User: The surface this nanobody covers on its target, a HicB family protein, consists of a strand, a helix bearing both acidic and hydrophobic side chains, and nearby loops.

The target sequence is MKNMMEYEGYFGSVNYNDEDEVFYGKVEYIRSLISYEGHDVPSLKANFQEAVDDYLVICKDQGIEPEKPFKGSFNIRTGSDLHRQAAIAAQQRGMNLNKFIAEAIKEYLK

The starting nanobody is EVQLLESGGGEVQPGGSLRLSCAASGFLLSKNRNSWYRQAPGKQREWVSTIGLLSGLKYAESVKGRFTISRDNAKNTLYLQMSSLRAEDTAVYYCATMVTTRSGGLISLQTYWGQGTLVTVKP

Computed backbone of the complex, before any changes:
């Protein structure tokens, strides 16, 4: 992922707050909020990795399946008009909405 | 409300000892990762020591054998026992905790910092 840290299959954003003079971020592409901060690049990286490690430990301890980014499933909000148009277009092509969206994404990424 | 309050800083002669405290409120230290950091004037904040979620202890090489991290769960207080202090240990010392909350199978981990306590080791 561009402009992100990666650790154990997780991705972490990098941001800077000038007022507090701190780097900060969160683990992206999962629903859980896992945030971290650092005062330089090495500490930001270390704190990101420790946050991921802590998340995995807590999941094990509490019997929760850890979320994984990019499991091939995600939720979107398209509004009712685009949702309806996509559903109709999928039906016209003889495919379910999920497959239609996947093909549309693939085409757009070309 | 999550709060961390450090205390115990002061002036000390080289070779001396100090014990820093970090009183936590709004959460349990025992359920979270707890760390000490320090920042000398004009330098970046650096990691000193951590108690991990499984109570594993870690120390920066520069303080190994001289500093001891500990926690009193009944008082919800984190400690840093510093001994054999050197001029290089002069800094503002901060406690930090990665606080965990849970809702509906989702987990939130966020780092909170105290305000710091000054330790001065005289030359």
């Amino acid at each position: 992922m561009k402009n992100m840290m990666e650790y154990e299959g997780y991705f972490g954003s990098v941001n800077y707050n000038d007022e507090d003079e701190v780097f900060y971020g969160k683990v992206e592409y999962i629903r859980s909020l896992i945030s971290y901060e650092g005062h330089d690049v090495p500490s930001l990286k270390a704190n990101f990795q420790e946050a991921v490690d802590d998340y995995l430990v807590i999941c094990k301890d509490q019997g929760i399946e850890p979320e994984k980014p990019f499991k091939g499933s995600f939720n979107i909000r398209t509004g009712s008009d685009l949702h309806r148009q996509a559903a109709i277009a999928a039906q016209q092509r003889g495919m379910n909405l999920n497959k239609f969206i996947a093909e549309a994404i693939k085409e757009y990424l070309k | 409300e999550v709060q961390l309050l450090e205390s115990g800083g002061g002036e000390v002669q080289p070779g001396g000892s100090l014990r820093l405290s970090c009183a936590a409120s709004g959460f349990l230290l025992s359920k979270n990762r707890n760390s000490w950091y320090r920042q000398a004037p004009g330098k970046q904040r650096e990691w000193v020591s951590t108690i991990g979620l499984l109570s594993g202890l870690k120390y920066a090489e520069s303080v190994k054998g001289r500093f001891t991290i500990s926690r009193d769960n009944a008082k919800n207080t984190l400690y840093l026992q510093m001994s054999s202090l050197r001029a290089e240990d002069t800094a503002v010392y901060y406690c930090a905790t990665m606080v965990t909350t849970r809702s509906g199978g989702l987990i939130s981990l966020q780092t909170y910092w105290g305000q710091g306590t000054l330790v001065t080791v005289k030359p």

How should I read comparisons between its variants?

Reply: Every structure and binding outcome here is computed rather than measured. Each variant is compared with the parent sequence, meaning the best design so far. Residues are numbered sequentially along each chain, not by an antibody scheme.

User: Is the R33L/M98L variant worse at binding than the parent sequence?

Reply: Yes, it is predicted to be far worse. In the parent, Arg33 of CDR1 lies against Glu50 on the target helix and forms a salt bridge with Asp54, while Met98 of CDR3 meets target Ala51 and Asp54. The variant has no reliable placement on the target. Leucine cannot pair with an acid, which may explain the drop, but this comparison does not separate the edits.

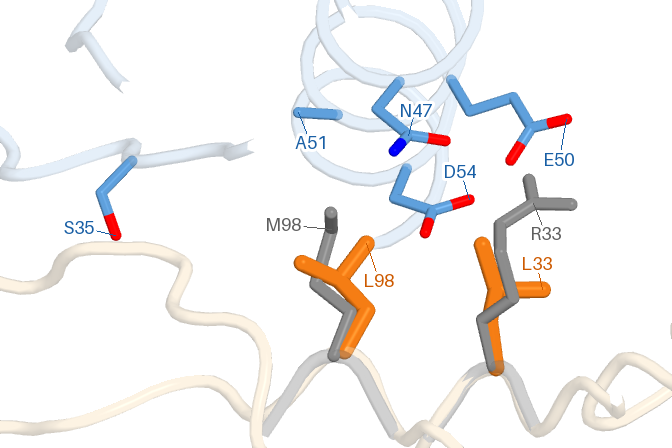
R33L/M98L is overlaid on the parent's pose near target Glu50, Ala51 and Asp54, with old side chains gray, new ones orange and target residues blue. The close-ups each come from a single predicted structure, whose polar contacts are dashed; the text goes by what most predictions agree on, which may be fewer bonds.

User: Is the interaction with the target likely to be reinforced by S108T?

Reply: Yes, likely reinforced. Ser108 in CDR3 only grazes Leu33 on the target strand, whereas threonine rests against it. The added methyl group probably gives that leucine more nonpolar surface to meet. S108T joins the parent sequence.

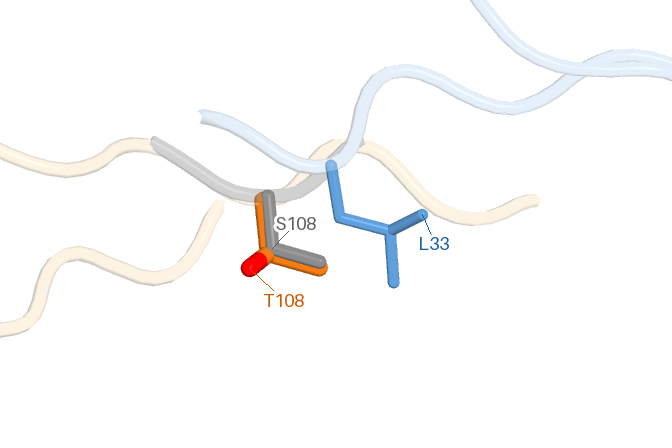
S108T is shown beside target Leu33.

User: R33L/L53I: keep or toss, binding-wise?

Reply: Toss; predicted binding worsens sharply. The parent's Arg33 now forms salt bridges with target Glu50 and Asp54, and Leu53 in CDR2 covers Asp54, Val57 and Ile58 on the same helix. No convincing complex emerges for the variant. Both variants containing R33L fare badly, which casts suspicion on the lost charge, although neither isolates it.

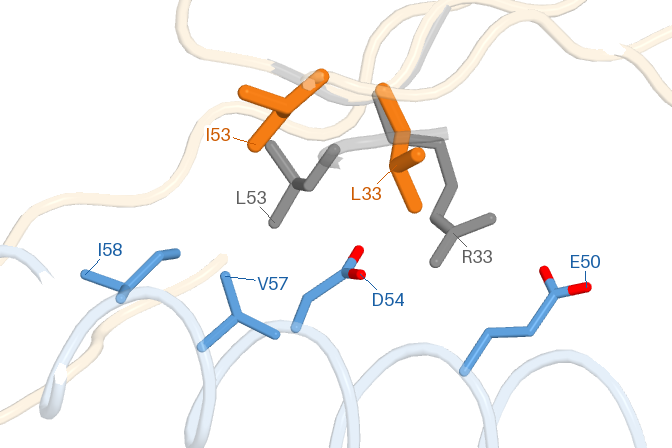
R33L/L53I is overlaid on the parent's pose by target Glu50, Asp54, Val57 and Ile58.

User: Would the T108Y/L109F variant bind the target better or worse than the parent sequence?

Reply: Neither; it is predicted to bind about the same, so the parent stays. Tyr108 contacts target Leu33 as threonine does. The binder's Leu109 pairs its backbone with target Leu33 and Ser35 and sets its side chain against Ile34, Asp54 and Ile58. The larger phenylalanine also reaches target Ala51 and Tyr55, but gives up hydrogen bonding to Ser35. Contacts shift elsewhere too, so gains and losses may cancel.

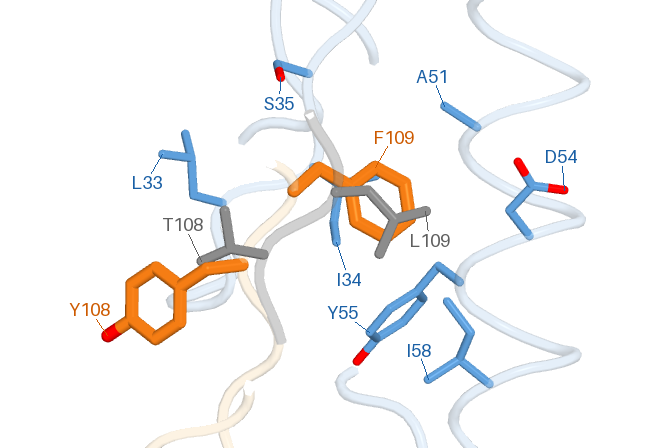
T108Y/L109F is shown with target Leu33, Ile34, Ser35, Ala51 and Tyr55.

User: Which better describes the L53F variant: a stronger binder than the parent sequence, or a weaker one?

Reply: A weaker one, by prediction. The binder's Leu53 touches target Asp54, Val57 and Ile58, but phenylalanine retains only Val57. A flat, rigid ring seems to fit this stretch of helix less well than a branched side chain, even though both are hydrophobic.

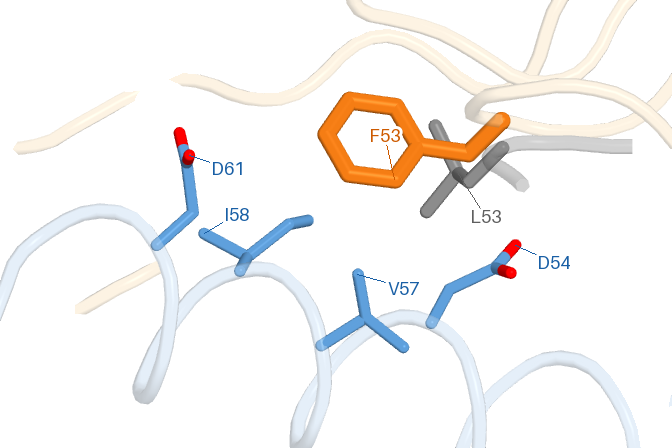
L53F is shown near target Asp54, Val57 and Ile58.

User: Is the K58V variant worse at binding than the parent sequence?

Reply: Yes, far worse in the prediction. Lys58 in CDR2 only brushes target Glu50, yet the valine variant cannot be placed with confidence. So light a contact does not explain so large a drop. Attraction between lysine and the acidic helix may contribute.

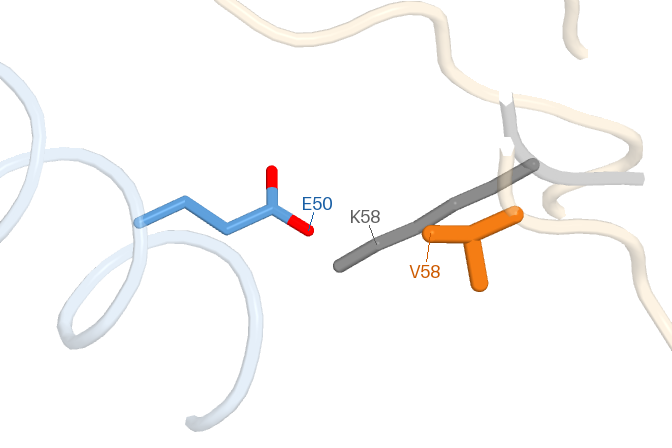
K58V is shown beside target Glu50.

User: Is the interaction likely to be reinforced by L106Y?

Reply: No, likely left as is. Leu106 in CDR3 leans on Arg31 in a target loop. Tyrosine keeps that contact, adds a hydrogen bond to Arg31 and reaches target Glu67, while the binder's Met98 loses touch with target Ala51. New polar contacts may gain little when they replace bonds to water. The parent keeps leucine.

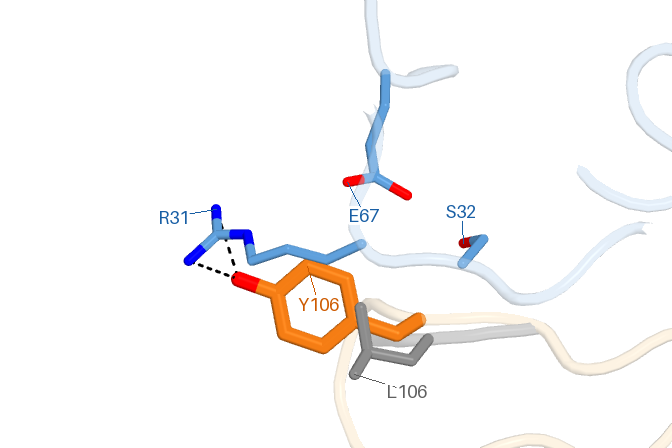
L106Y is shown with target Arg31, Ser32 and Glu67.

User: L109I: keep or toss, binding-wise?

Reply: Keep; predicted binding improves greatly. Ile109 preserves the backbone hydrogen bonds to target Leu33 and Ser35 and the contacts with Ile34 and Asp54, while exchanging Ile58 for Tyr55. The binder's Ile107 also loses contact with target Ile58. These small shifts hardly account for the size of the gain. Isoleucine branches next to the backbone and favors an extended chain, so it may steady CDR3 along the target strand. The parent sequence now carries S108T/L109I.

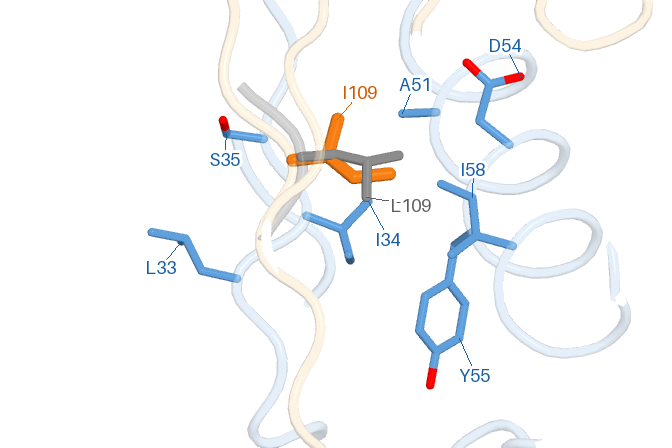
L109I is shown among target Leu33, Ile34, Ser35, Asp54, Tyr55 and Ile58.

User: Would the I109E variant bind better or worse than the parent sequence?

Reply: Far worse, according to the prediction. The binder's Ile109 sits between Ile34 on the target strand and Asp54 and Tyr55 on the helix. With glutamate, no dependable bound arrangement appears. Burying a negative charge among hydrophobic groups, next to another acid, is probably too costly.

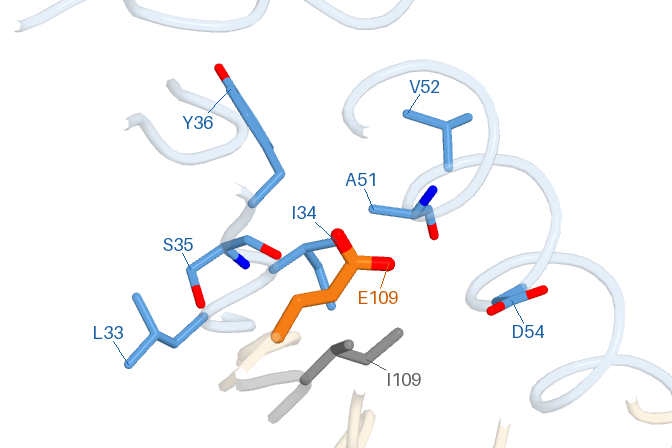
I109E is overlaid on the parent's pose near target Ile34, Ala51 and Asp54.

User: Is I107H/I109Y a stronger binder than the parent sequence, or a weaker one?

Reply: It is expected to be a much weaker one. The parent's Ile107 hydrogen-bonds through its backbone to target Ser32 and Leu33, and nestles against Ile34, Tyr55 and Ile64. Its Ile109 shares target Ile34 and Tyr55. The variant's position is too uncertain to give new contacts. Rings bearing polar groups may suit this hydrophobic patch poorly, but neither edit can be blamed alone.

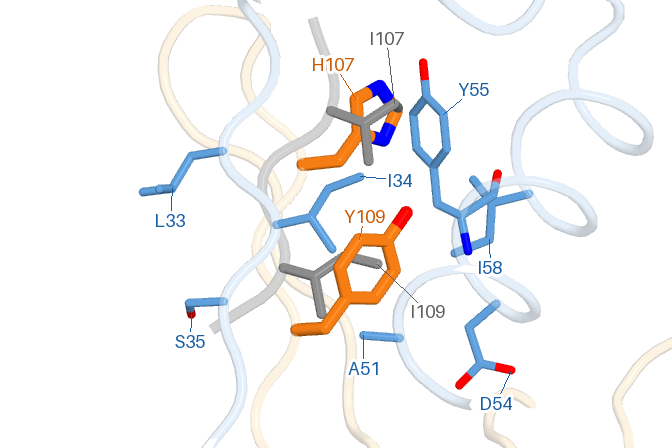
I107H/I109Y is shown with target Leu33, Ile34, Asp54 and Tyr55.

User: Is the L29V/R102V variant worse at binding than the parent sequence?

Reply: No, it is predicted to be better. Position 29 in CDR1 has no lasting contact with the target as either residue. Arg102 in CDR3 hydrogen-bonds to target Gln62 and lies against Ile64, whereas valine only skims these and Ile58. Meanwhile, the binder's Ile107 gains contact with target Ile58 and Cys59. The smaller side chains may let CDR3 settle closer, though the credit cannot be divided. Both edits enter the parent sequence.

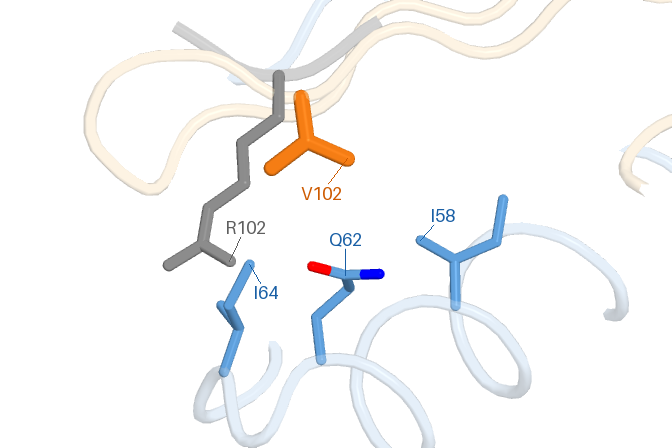
R102V is shown near target Ile58, Gln62 and Ile64.

User: Is T108V likely to reinforce the interaction?

Reply: No, it likely leaves it unchanged. The binder's Val108 meets target Leu33 just as Thr108 does. Valine has a similar shape but no hydroxyl, which suggests that this position needs enough bulk to reach the leucine more than it needs a polar group. Threonine stays.

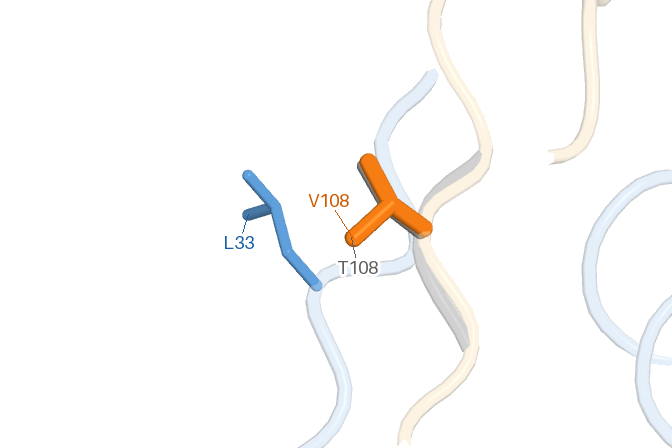
T108V is shown beside target Leu33.

User: T100Y/I109Y: keep or toss?

Reply: Toss; modelled binding worsens. Position 100 in CDR3 touches target Ile58 with either side chain. Unlike isoleucine, the binder's Tyr109 hydrogen-bonds to the target backbone at Ala51 and Tyr55, but it loses the pairing with Ser35. Nearby, Met98 and Ile107 of the binder let go of target Ala51 and Cys59, respectively. The Phe109 variant also lacks the Ser35 pairing, so a ring here may disturb the strand, although T100Y could share in the decline.

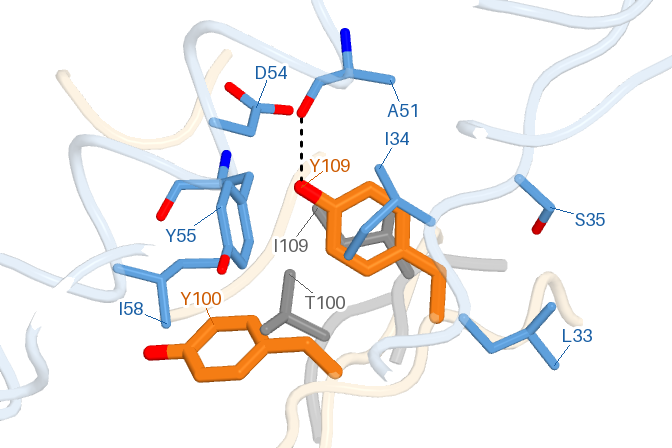
T100Y/I109Y is shown with target Ser35, Ala51, Tyr55 and Ile58.

User: Would the M98L variant bind better or worse than the parent sequence?

Reply: Worse, as computed. The binder's Met98 rests on target Ala51, while leucine loses that contact and only grazes Asp54. Methionine's longer, flexible chain probably reaches the small alanine where a branched one cannot.

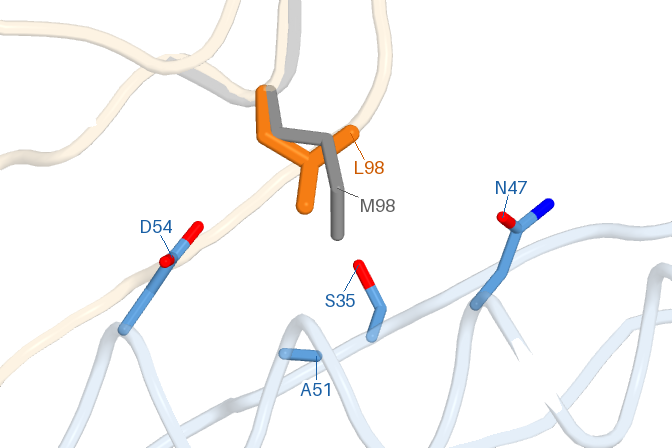
M98L is shown near target Ala51 and Asp54.

User: Which better describes R33Y: a stronger binder than the parent sequence, or a weaker one?

Reply: A far weaker one is predicted. The binder's Tyr33 still lies against target Glu50, but arginine's salt bridges to Glu50 and Asp54 are gone. Its Leu53 also loses contact with target Asp54 and Val57. This single edit suggests that bulk cannot replace positive charge here, in agreement with the variants containing R33L.

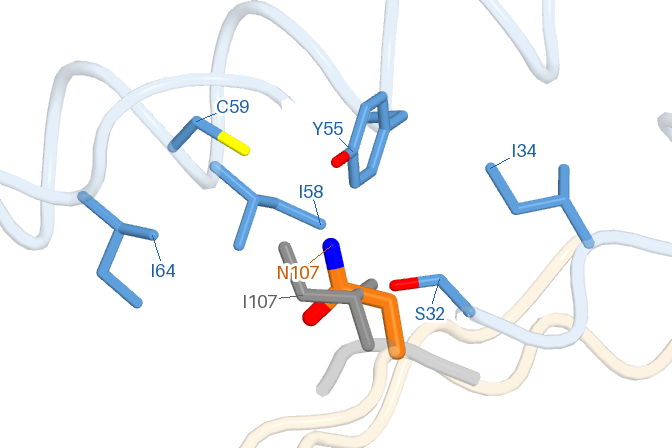
R33Y is shown with target Glu50 and Asp54.

User: Is the I107N variant worse at binding than the parent sequence?

Reply: Yes, it is expected to be far worse. The parent's Ile107 is surrounded by target Ile34, Tyr55, Ile58, Cys59 and Ile64, and the variant yields no trustworthy complex. Asparagine's amide would probably shed water without finding polar partners in this cluster.

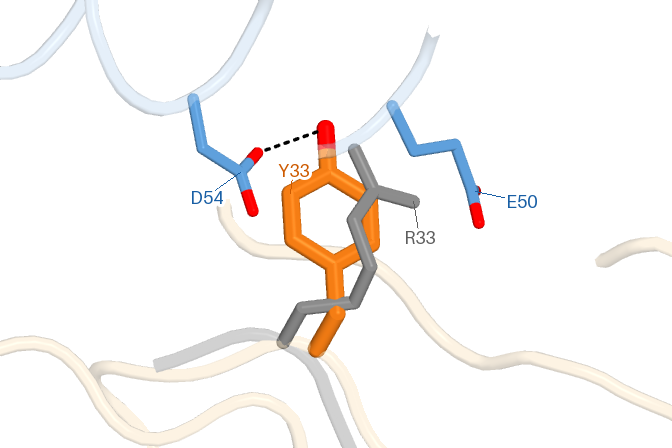
I107N is shown among target Ile34, Tyr55, Ile58, Cys59 and Ile64.

User: Which design ranks highest overall?

Reply: The one carrying L29V/R102V/S108T/L109I, which is predicted to bind far better than the starting nanobody and has a confidently modelled interface.

Its sequence is EVQLLESGGGEVQPGGSLRLSCAASGFLVSKNRNSWYRQAPGKQREWVSTIGLLSGLKYAESVKGRFTISRDNAKNTLYLQMSSLRAEDTAVYYCATMVTTVSGGLITIQTYWGQGTLVTVKP

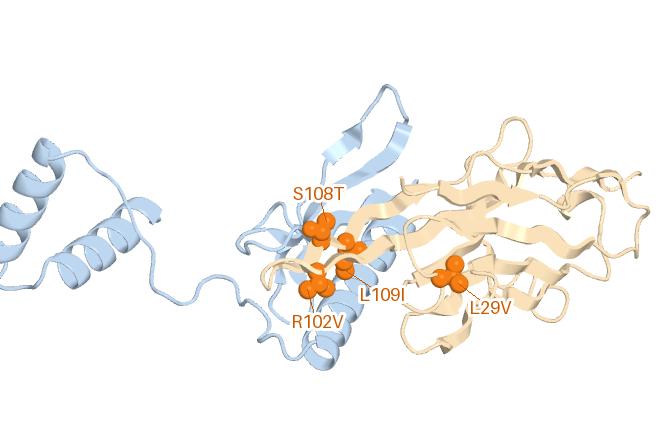
The whole final complex is shown with the target pale blue, the binder pale orange and the side chains that differ from the start as orange spheres.

User: What does this target want from a binder?

Reply: The predictions favor a CDR3 that pairs its backbone with target Leu33 and Ser35 and places isoleucines at binder positions 107 and 109 against the hydrophobic patch around target Ile34 and Tyr55. Between them, threonine or valine at 108 covers target Leu33.

Along the helix, they favor the binder's Arg33 facing target Glu50 and Asp54, along with its Lys58, which forms a salt bridge with Glu50 in the final design. The binder's Leu53 suits the surface around target Val57, and its Met98 reaches target Ala51. Binder position 106 accepts leucine or tyrosine, and 102 need not be arginine, at least alongside L29V.

The predictions argue against removing the binder's positive charges at 33 and 58, putting a polar side chain at 107 or an acid at 109, and using phenylalanine at 53 or leucine at 98. No variant with an added aromatic ring outranks its parent, so they favor close fit and matched charge over extra bulk.